Mutations in a minibinder designed against an X8 domain-containing protein

The target is an X8 domain-containing protein from Mesangiospermae.

Target sequence: MADGTVVPAELWCVAKNNADDGPLQAALDWACGLGGADCRPIQQGGACFEPNDIQFHASYAFNDYYLRNGVSQQACDFGGTAALTSLNPSNTNCRFSSR

Starting binder sequence: DDASDPNSPASAERRFRRMARSLQRQARVRGLPVPTTPAEFRAIFERLLREEPESFAALQGMDRPELEADFERFLEALQ

Folding the sequences together gives this model.
């Protein structure tokens, strides 16, 4: 018998569209530094550099951190600048992995 | 340009640009025409509210009434 298993929605941890650039920059710096996210793709020349926008770059770094740190809700906070979403944040050249 | 001032013209332009990118991305993901006119932007906005209302609001950092008001401001800025 099916046990009523719900298929988990794909989830990403991304920067909120209304987040201010200052807090986003601070959170991005932490995620890429001590947080241990792989931020090479958002550097100039990387597949995720365009668009060159802090909200997009922070989203990539936040999601990478989130996936490396147990995909818990606590791993998607970043000082209130992040949200979990089922809306795929990827663009043509930059693919975000989901949990 | 003072990116940290939420009331500056630059901040308003960033918010509108992010709304446009968000709606265009979600249209592309769904295999829909990428919106460029106010009517096209409204169509995808309304579709997101039907299909993923809570996720869309959370991504914007707003509750639904705030999001709807913000979208109307976005449309006014396009015209």
């Amino acid at each position: 018998m099916a046990d009523g298993t719900v298929v988990p929605a794909e989830l990403w941890c991304v920067a909120k569209n209304n987040a201010d650039d200052g807090p986003l920059q601070a959170a991005l710096d932490w995620a890429c530094g001590l947080g241990g996210a792989d931020c090479r793709p958002i550097q100039q020349g990387g597949a995720c550099f365009e668009p060159n926008d802090i909200q997009f770059h922070a989203s990539y770094a936040f999601n990478d951190y989130y996936l490396r740190n147990g995909v818990s809700q606590q791993a998607c906070d970043f000082g209130g600048t992040a949200a979990l979403t089922s809306l795929n944040p990827s663009n043509t050249n930059c693919r975000f992995s989901s949990r | 340009d003072d990116a940290s001032d939420p009331n500056s013209p630059a901040s308003a332009e960033r918010r509108f640009r992010r709304m446009a990118r968000s709606l265009q991305r979600q249209a592309r993901v769904r295999g829909l025409p990428v919106p460029t006119t106010p009517a096209e932007f409204r169509a995808i906005f309304e579709r997101l509210l039907r299909e993923e209302p809570e996720s869309f609001a959370a991504l914007q950092g707003m509750d639904r009434p705030e999001l709807e008001a913000d979208f109307e401001r976005f449309l006014e800025a396009l015209q």

Each structure and effect reported here comes from a computational prediction, not a measurement.

The first design introduces R25Q and A69R into the binder, and predicted affinity rises. Arg25, in helix 1, lies against the target's Phe56 and Pro89 and hydrogen bonds to the Pro89 backbone, whereas the shorter Gln25 only grazes Pro89 and Asn91. Position 69, in helix 4, stays clear of the target. Binder Ser55 gains a backbone hydrogen bond to target Thr85, so the binder may seat better, though neither mutation can be credited alone. This design becomes the baseline.

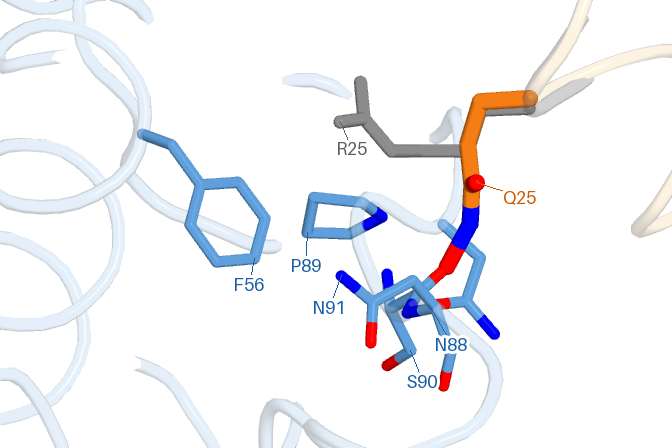
R25Q beside target Phe56, Pro89 and Asn91, with the old side chain in gray, the new one in orange and target residues in blue. These views use one predicted model apiece and draw its polar contacts as dashes; only those that persist from model to model count as bonds in the text.

R18Y with F56Y is predicted to be very harmful, and no reliable complex emerges. In the baseline, binder Arg18 in helix 1 forms salt bridges with target Asp21 and Asp53 and hydrogen bonds to the backbone of Asn17 and Ala19. Tyrosine lacks the charge to serve this acidic site, a likely cause. The hydroxyl added to binder Phe56, which rests on target Leu87, may also contribute.

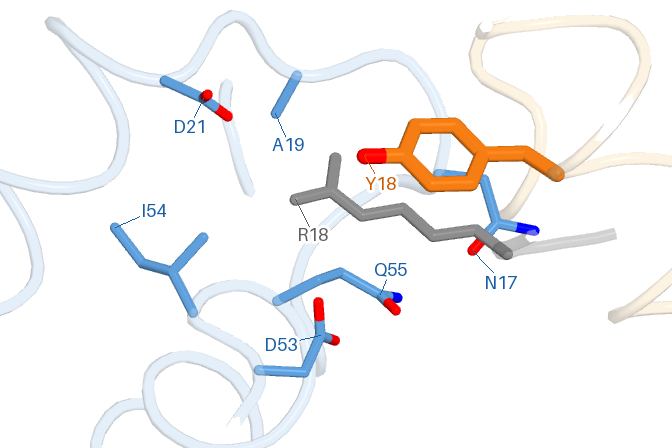
R18Y with target Asn17, Ala19, Asp21 and Asp53.

When R21H, L48M and L59K are combined, predicted affinity falls steeply and the binder's placement becomes uncertain. Histidine is shorter than Arg21 and mostly neutral, so it is unlikely to keep the salt bridge to target Asp53. Lys59 brings a charge to helix 3 where the binder's backbone bonds to that of target Asn17. Leu48 only brushes target Leu87, making it a less obvious suspect.

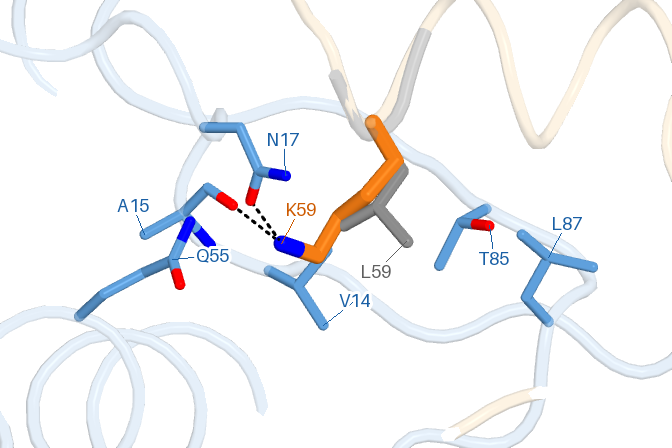
L59K with target Val14, Asn17, Thr85 and Leu87.

The pair R30W and L59M is predicted to diminish binding. Met59 keeps the backbone bond to target Asn17 and adds contacts with Val14, Thr85 and Leu87, while Trp30 loses the faint touch of Arg30 on Leu87. Binder Leu48 now meets Leu87, but Gln26 loses its hold on target Leu87 and Asn88, and Ser55 its backbone bond to Thr85. The added packing apparently fails to repay these losses.

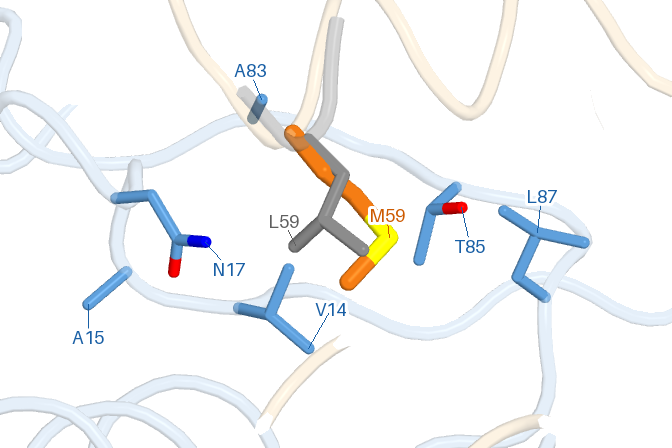
L59M with target Val14, Asn17, Thr85 and Leu87.

With E13R and E52Q, predicted affinity rises. Position 13 makes no lasting contact before or after. In the loop preceding helix 3, Gln52 retains the glutamate's hydrogen bond to target Ser86 and its contact with Leu87, and adds a bond to the Ser86 backbone, plausibly because an amide can donate hydrogen bonds as a carboxylate cannot. Binder Ser22 also gains a hydrogen bond to target Asn17, and Leu59 now leans on that residue. Both mutations enter the baseline.

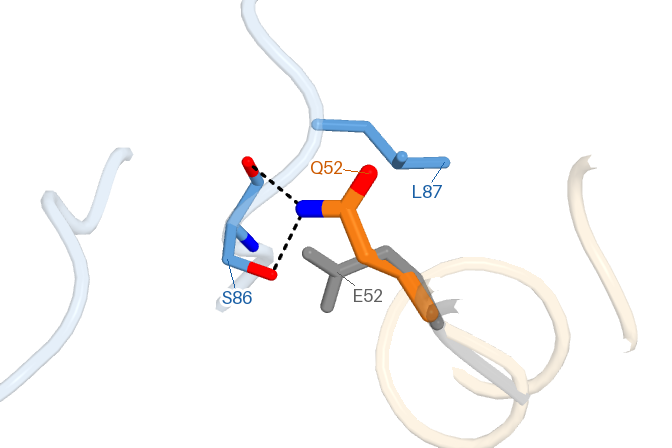
E52Q with target Ser86 and Leu87.

R14Y together with A58M is predicted to diminish binding greatly, leaving no dependable model of the complex. Binder Arg14 supplies a second salt bridge to target Asp21, which tyrosine cannot form. Ala58 sits just within reach of target Lys16, Ala83 and Leu84, where methionine may be too bulky. Either could explain the result.

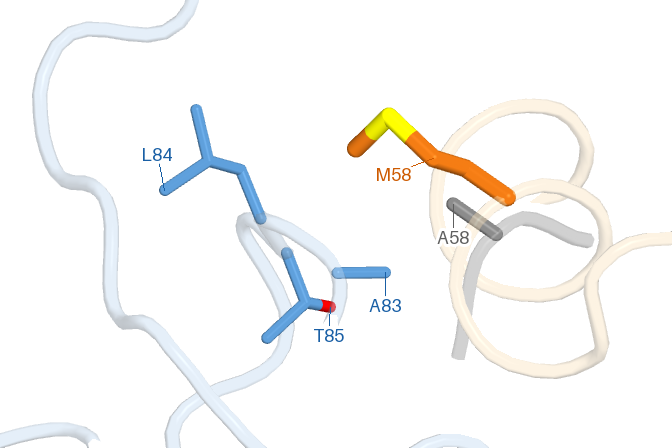
A58M with target Ala83, Leu84 and Thr85.

A3D and Q60P are predicted to be very harmful together, and the docking is again unresolved. Binder Ala3 has only a marginal contact with target Asp20, but Gln60 lies against target Asn17 and hydrogen bonds to it. Proline removes that amide and may distort the end of helix 3, beside the backbone bonds made by Leu59 and Gly61.

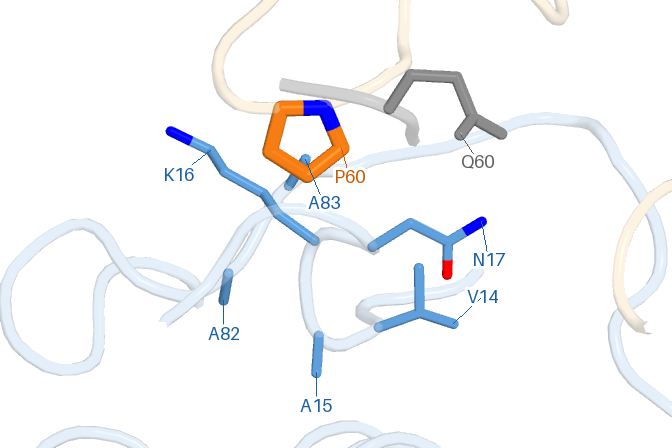
Q60P laid onto the earlier design's pose, with target Val14, Lys16 and Asn17.

Predicted affinity falls sharply with L48E and Q52M. Glu48, like the leucine, scarcely reaches target Leu87, though it puts a charge near that nonpolar side chain. Met52 lies against target Ser86 and Leu87 but forms neither of glutamine's hydrogen bonds. Binder Ser22 loses its bond to Asn17, and Ser55 trades its packing and backbone bond at Thr85 for a different hydrogen bond. Packing alone seems insufficient at position 52.

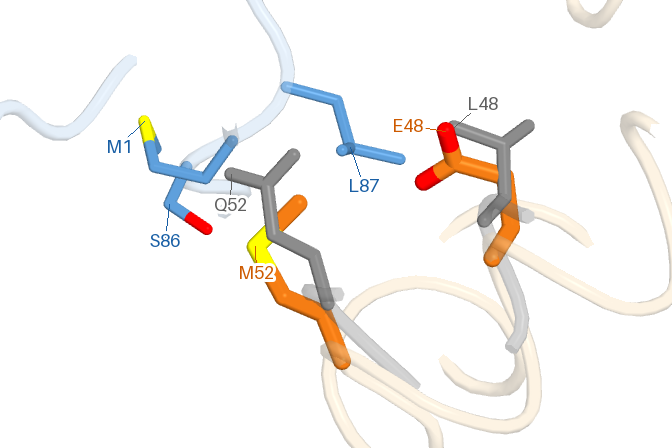
Q52M and L48E with target Ser86 and Leu87.

A design carrying L59Q, Q60F and E66A is predicted to diminish binding severely. Gln59 keeps its backbone bond to target Asn17 and reaches Val14 and Thr85, but no longer packs against Asn17. Phe60 gives up the hydrogen bond to Asn17 while gaining one from its backbone to Asn18. Position 66 is outside the interface. Binder Arg18 also loses its salt bridge to target Asp53, which may outweigh the new contacts.

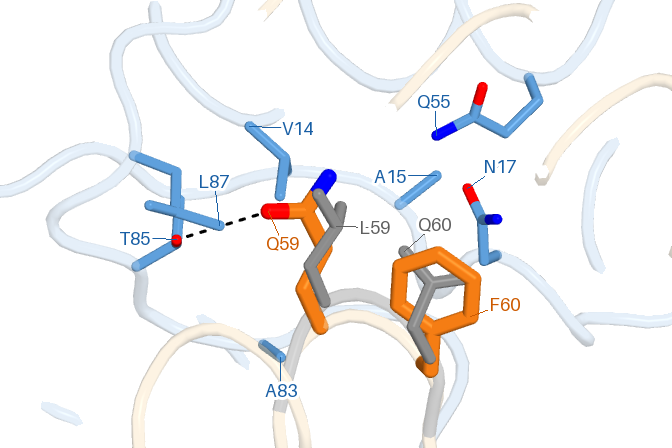
L59Q and Q60F with target Val14, Asn17 and Thr85.

Q25R and Q52E restore two starting residues, and predicted affinity falls a long way. Arg25 recovers its contacts with target Phe56 and Pro89, but Glu52 loses the bond to the Ser86 backbone, and the bonds from binder Ser22 to Asn17 and Ser55 to Thr85 disappear. Since Arg13 and Arg69 are still present, at least one of the two glutamines appears to matter in its own right.

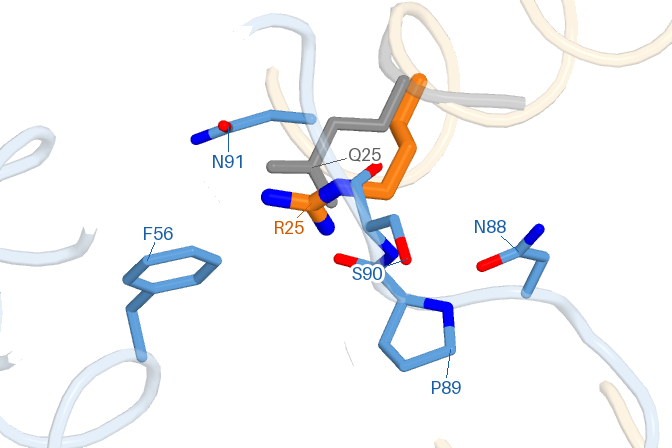
Q25R with target Phe56 and Pro89.

Pairing A3G with Q60F is predicted to be strongly harmful. Gly3 loses only a fleeting contact with target Asp20. Phe60 still covers target Asn17 but cannot hydrogen bond to it, and the salt bridge from binder Arg18 to Asp53 again disappears, as does the bond from Gln52 to the Ser86 backbone. This repeated pattern points to a need for glutamine's amide at position 60.

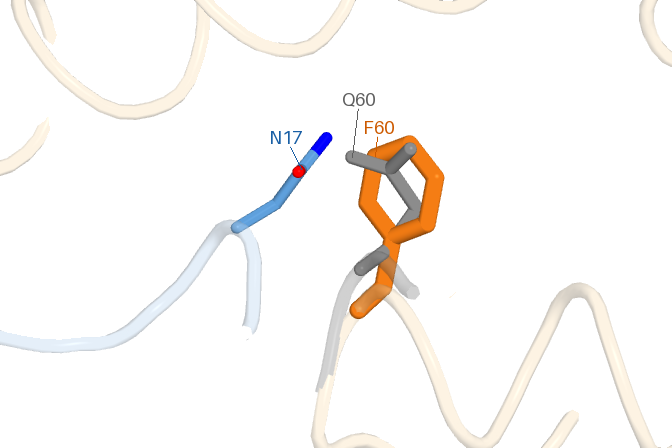
Q60F with target Asn17.

R15Y and V29H, both in helix 1, are predicted to diminish binding substantially. Each adds local contacts: Tyr15 touches target Asn17 as well as Asn18, and His29 packs and hydrogen bonds with Asn88, which valine hardly reaches. However, the binder shifts, breaking the salt bridge from Arg18 to target Asp53 and the bond from Ser22 to Asn17. The rings may gain their contacts by displacing more valuable ones.

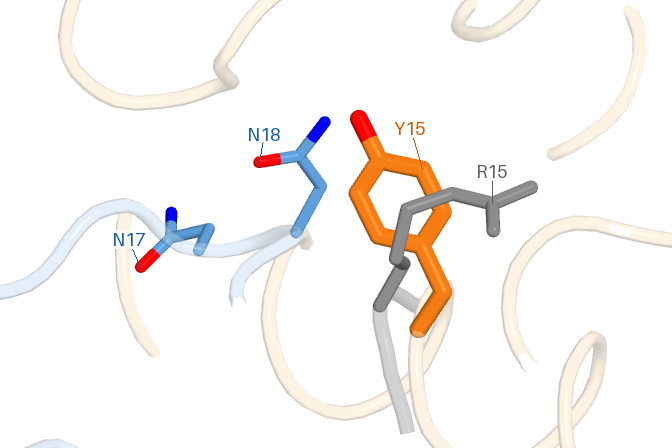
R15Y with target Asn17 and Asn18.

For R21T with R30K, predicted affinity falls markedly. Binder Arg21 lies against target Pro51 and forms a salt bridge with Asp53, whereas the short, neutral threonine makes no stable contact. Lys30 loses just a slight touch on target Leu87, so position 21 is the likelier cause.

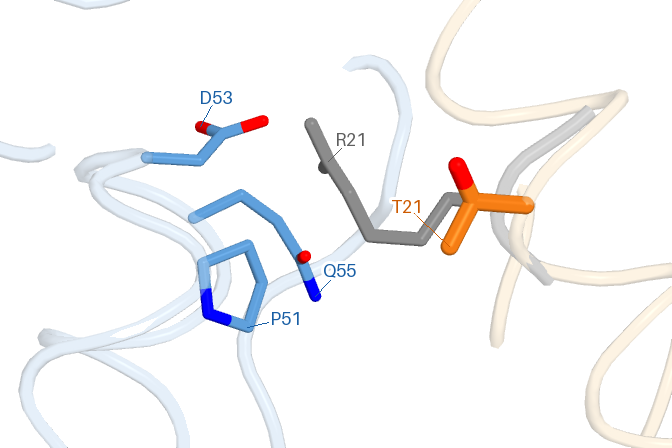
R21T with target Pro51, Asp53 and Gln55.

R18G combined with L48M is predicted to be highly harmful, with no trustworthy placement of the binder. Glycine removes the side chain that links target Asp21, Asp53 and the backbone of Asn17 and Ala19, and it tends to destabilize helices. Given how little Leu48 touches the target, this result, like that with Tyr18, suggests that Arg18 is an anchor.

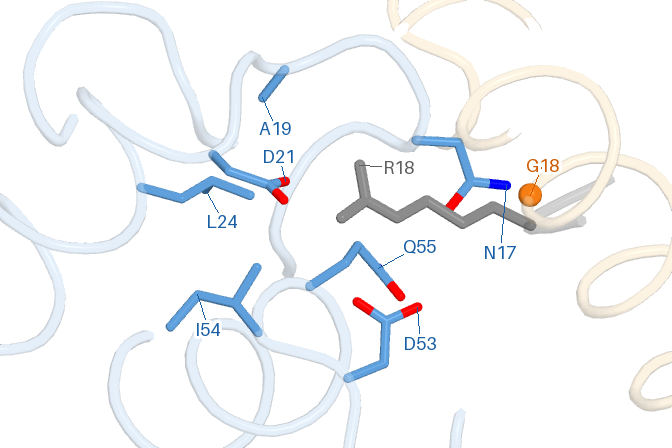
R18G laid onto the earlier design's pose, with target Asn17, Ala19, Asp21 and Asp53.

With S22H and Q26N, predicted affinity falls steeply. His22 meets target Leu87 in place of serine's hydrogen bond to Asn17. Asn26, one carbon shorter than glutamine, loses the bond to the target's Asn88 backbone and only skims Leu87. Binder Gln52 and Ser55 each lose a hydrogen bond too. Side-chain length probably matters on this face of helix 1.

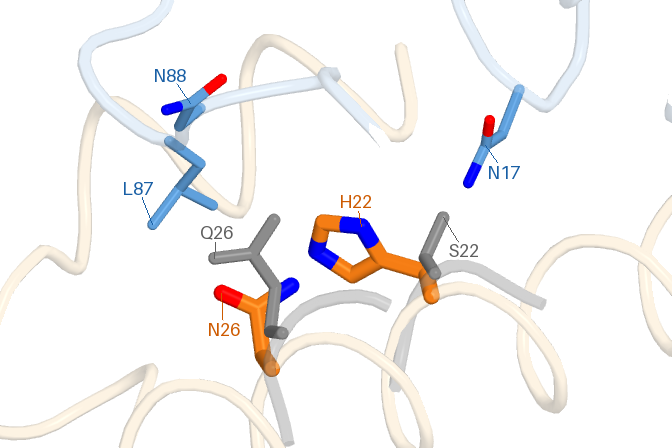
Q26N and S22H with target Asn17, Leu87 and Asn88.

M19A and Q52F are predicted to diminish binding considerably. Ala19 gives up a slight contact with target Asn17. Phe52 rests on target Leu87 but loses both hydrogen bonds to Ser86, while binder Ser22 and Ser55 lose their bonds to Asn17 and Thr85. The resemblance to Met52 supports a preference for an amide here.

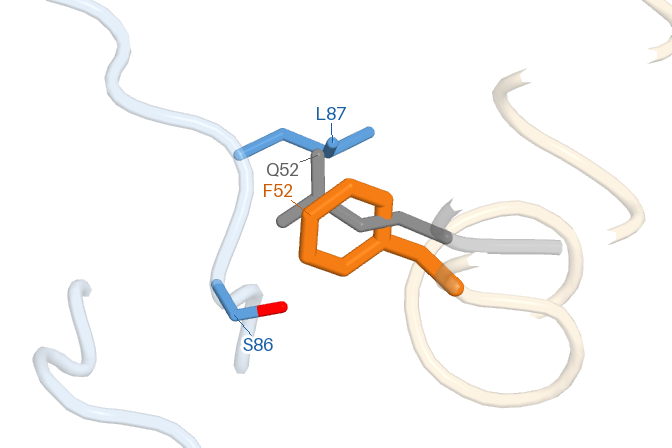
Q52F with target Ser86 and Leu87.

The combination of R15Q and L59Y is predicted to be very harmful. Gln15 preserves the contact with target Asn18, and Tyr59 keeps leucine's interactions with Asn17 while reaching Val14. Yet the binder moves, and its Arg18 loses the Asp53 salt bridge and its bond to the Asn17 backbone. Leucine may simply fit best at position 59, although the lost charge at position 15 could also be responsible.

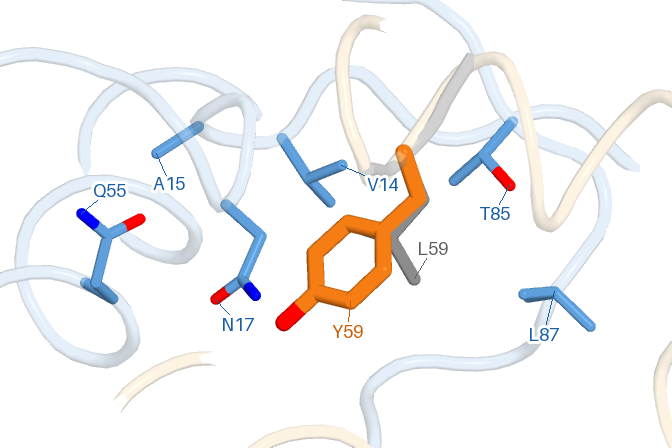
L59Y with target Val14 and Asn17.

A3D, N7D and A12M together are predicted to boost binding. Asp3, like alanine, only just reaches target Asp20, and positions 7 and 12 make no lasting contact, so the contacts do not explain the gain. The tolerance of Asp3 here does suggest that proline caused the earlier loss with A3D and Q60P. All three mutations join the baseline.

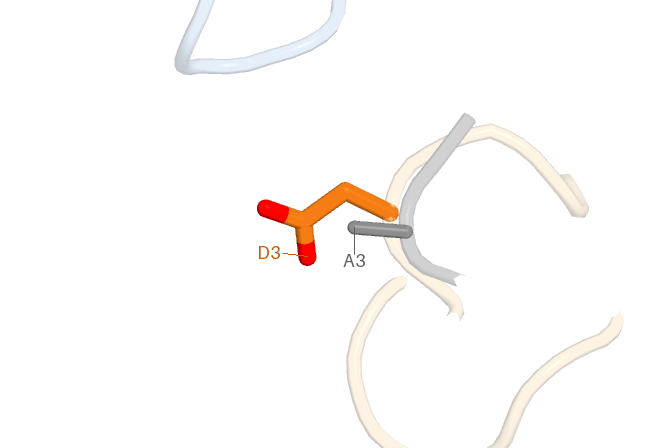
A3D, with no target residue close enough to be drawn.

This last design is the best overall. It carries A3D, N7D, A12M, E13R, R25Q, E52Q and A69R, and its predicted binding is far better than that of the starting binder, with a confidently modelled interface.

Final binder sequence: DDDSDPDSPASMRRRFRRMARSLQQQARVRGLPVPTTPAEFRAIFERLLREQPESFAALQGMDRPELERDFERFLEALQ

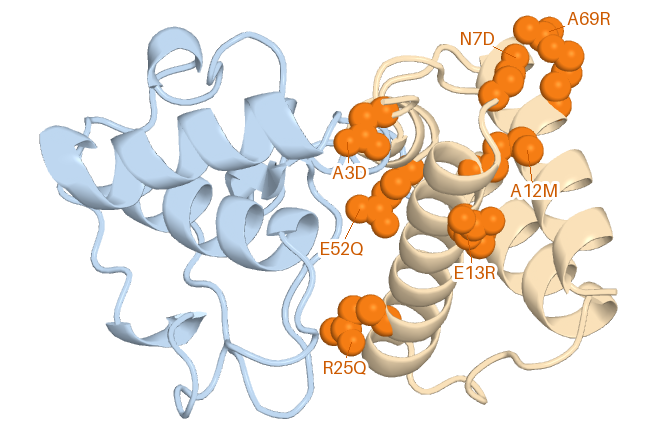
The final complex, with the target in pale blue, the binder in pale orange and side chains that differ from the start as orange spheres.

The predictions favor a binder that meets the target's acidic Asp21 and Asp53 with long, positive side chains: Arg14, Arg21 and especially Arg18. Around target Asn17 and Asn18, they favor a small hydroxyl at binder position 22, leucine at 59 and an amide at 60, with backbone bonds from residues 59 to 61 left intact. Along the target stretch from Thr85 to Ser90, they favor neutral hydrogen bonding from Gln25, Gln26, Gln52 and Ser55, with Phe56 resting on Leu87. Because mutations were always made in groups, each preference is an inference. On that evidence, the changes to avoid are removing the interface arginines, replacing the glutamines with nonpolar, charged or shorter residues, and adding bulky side chains whose new contacts come at the expense of the existing polar network.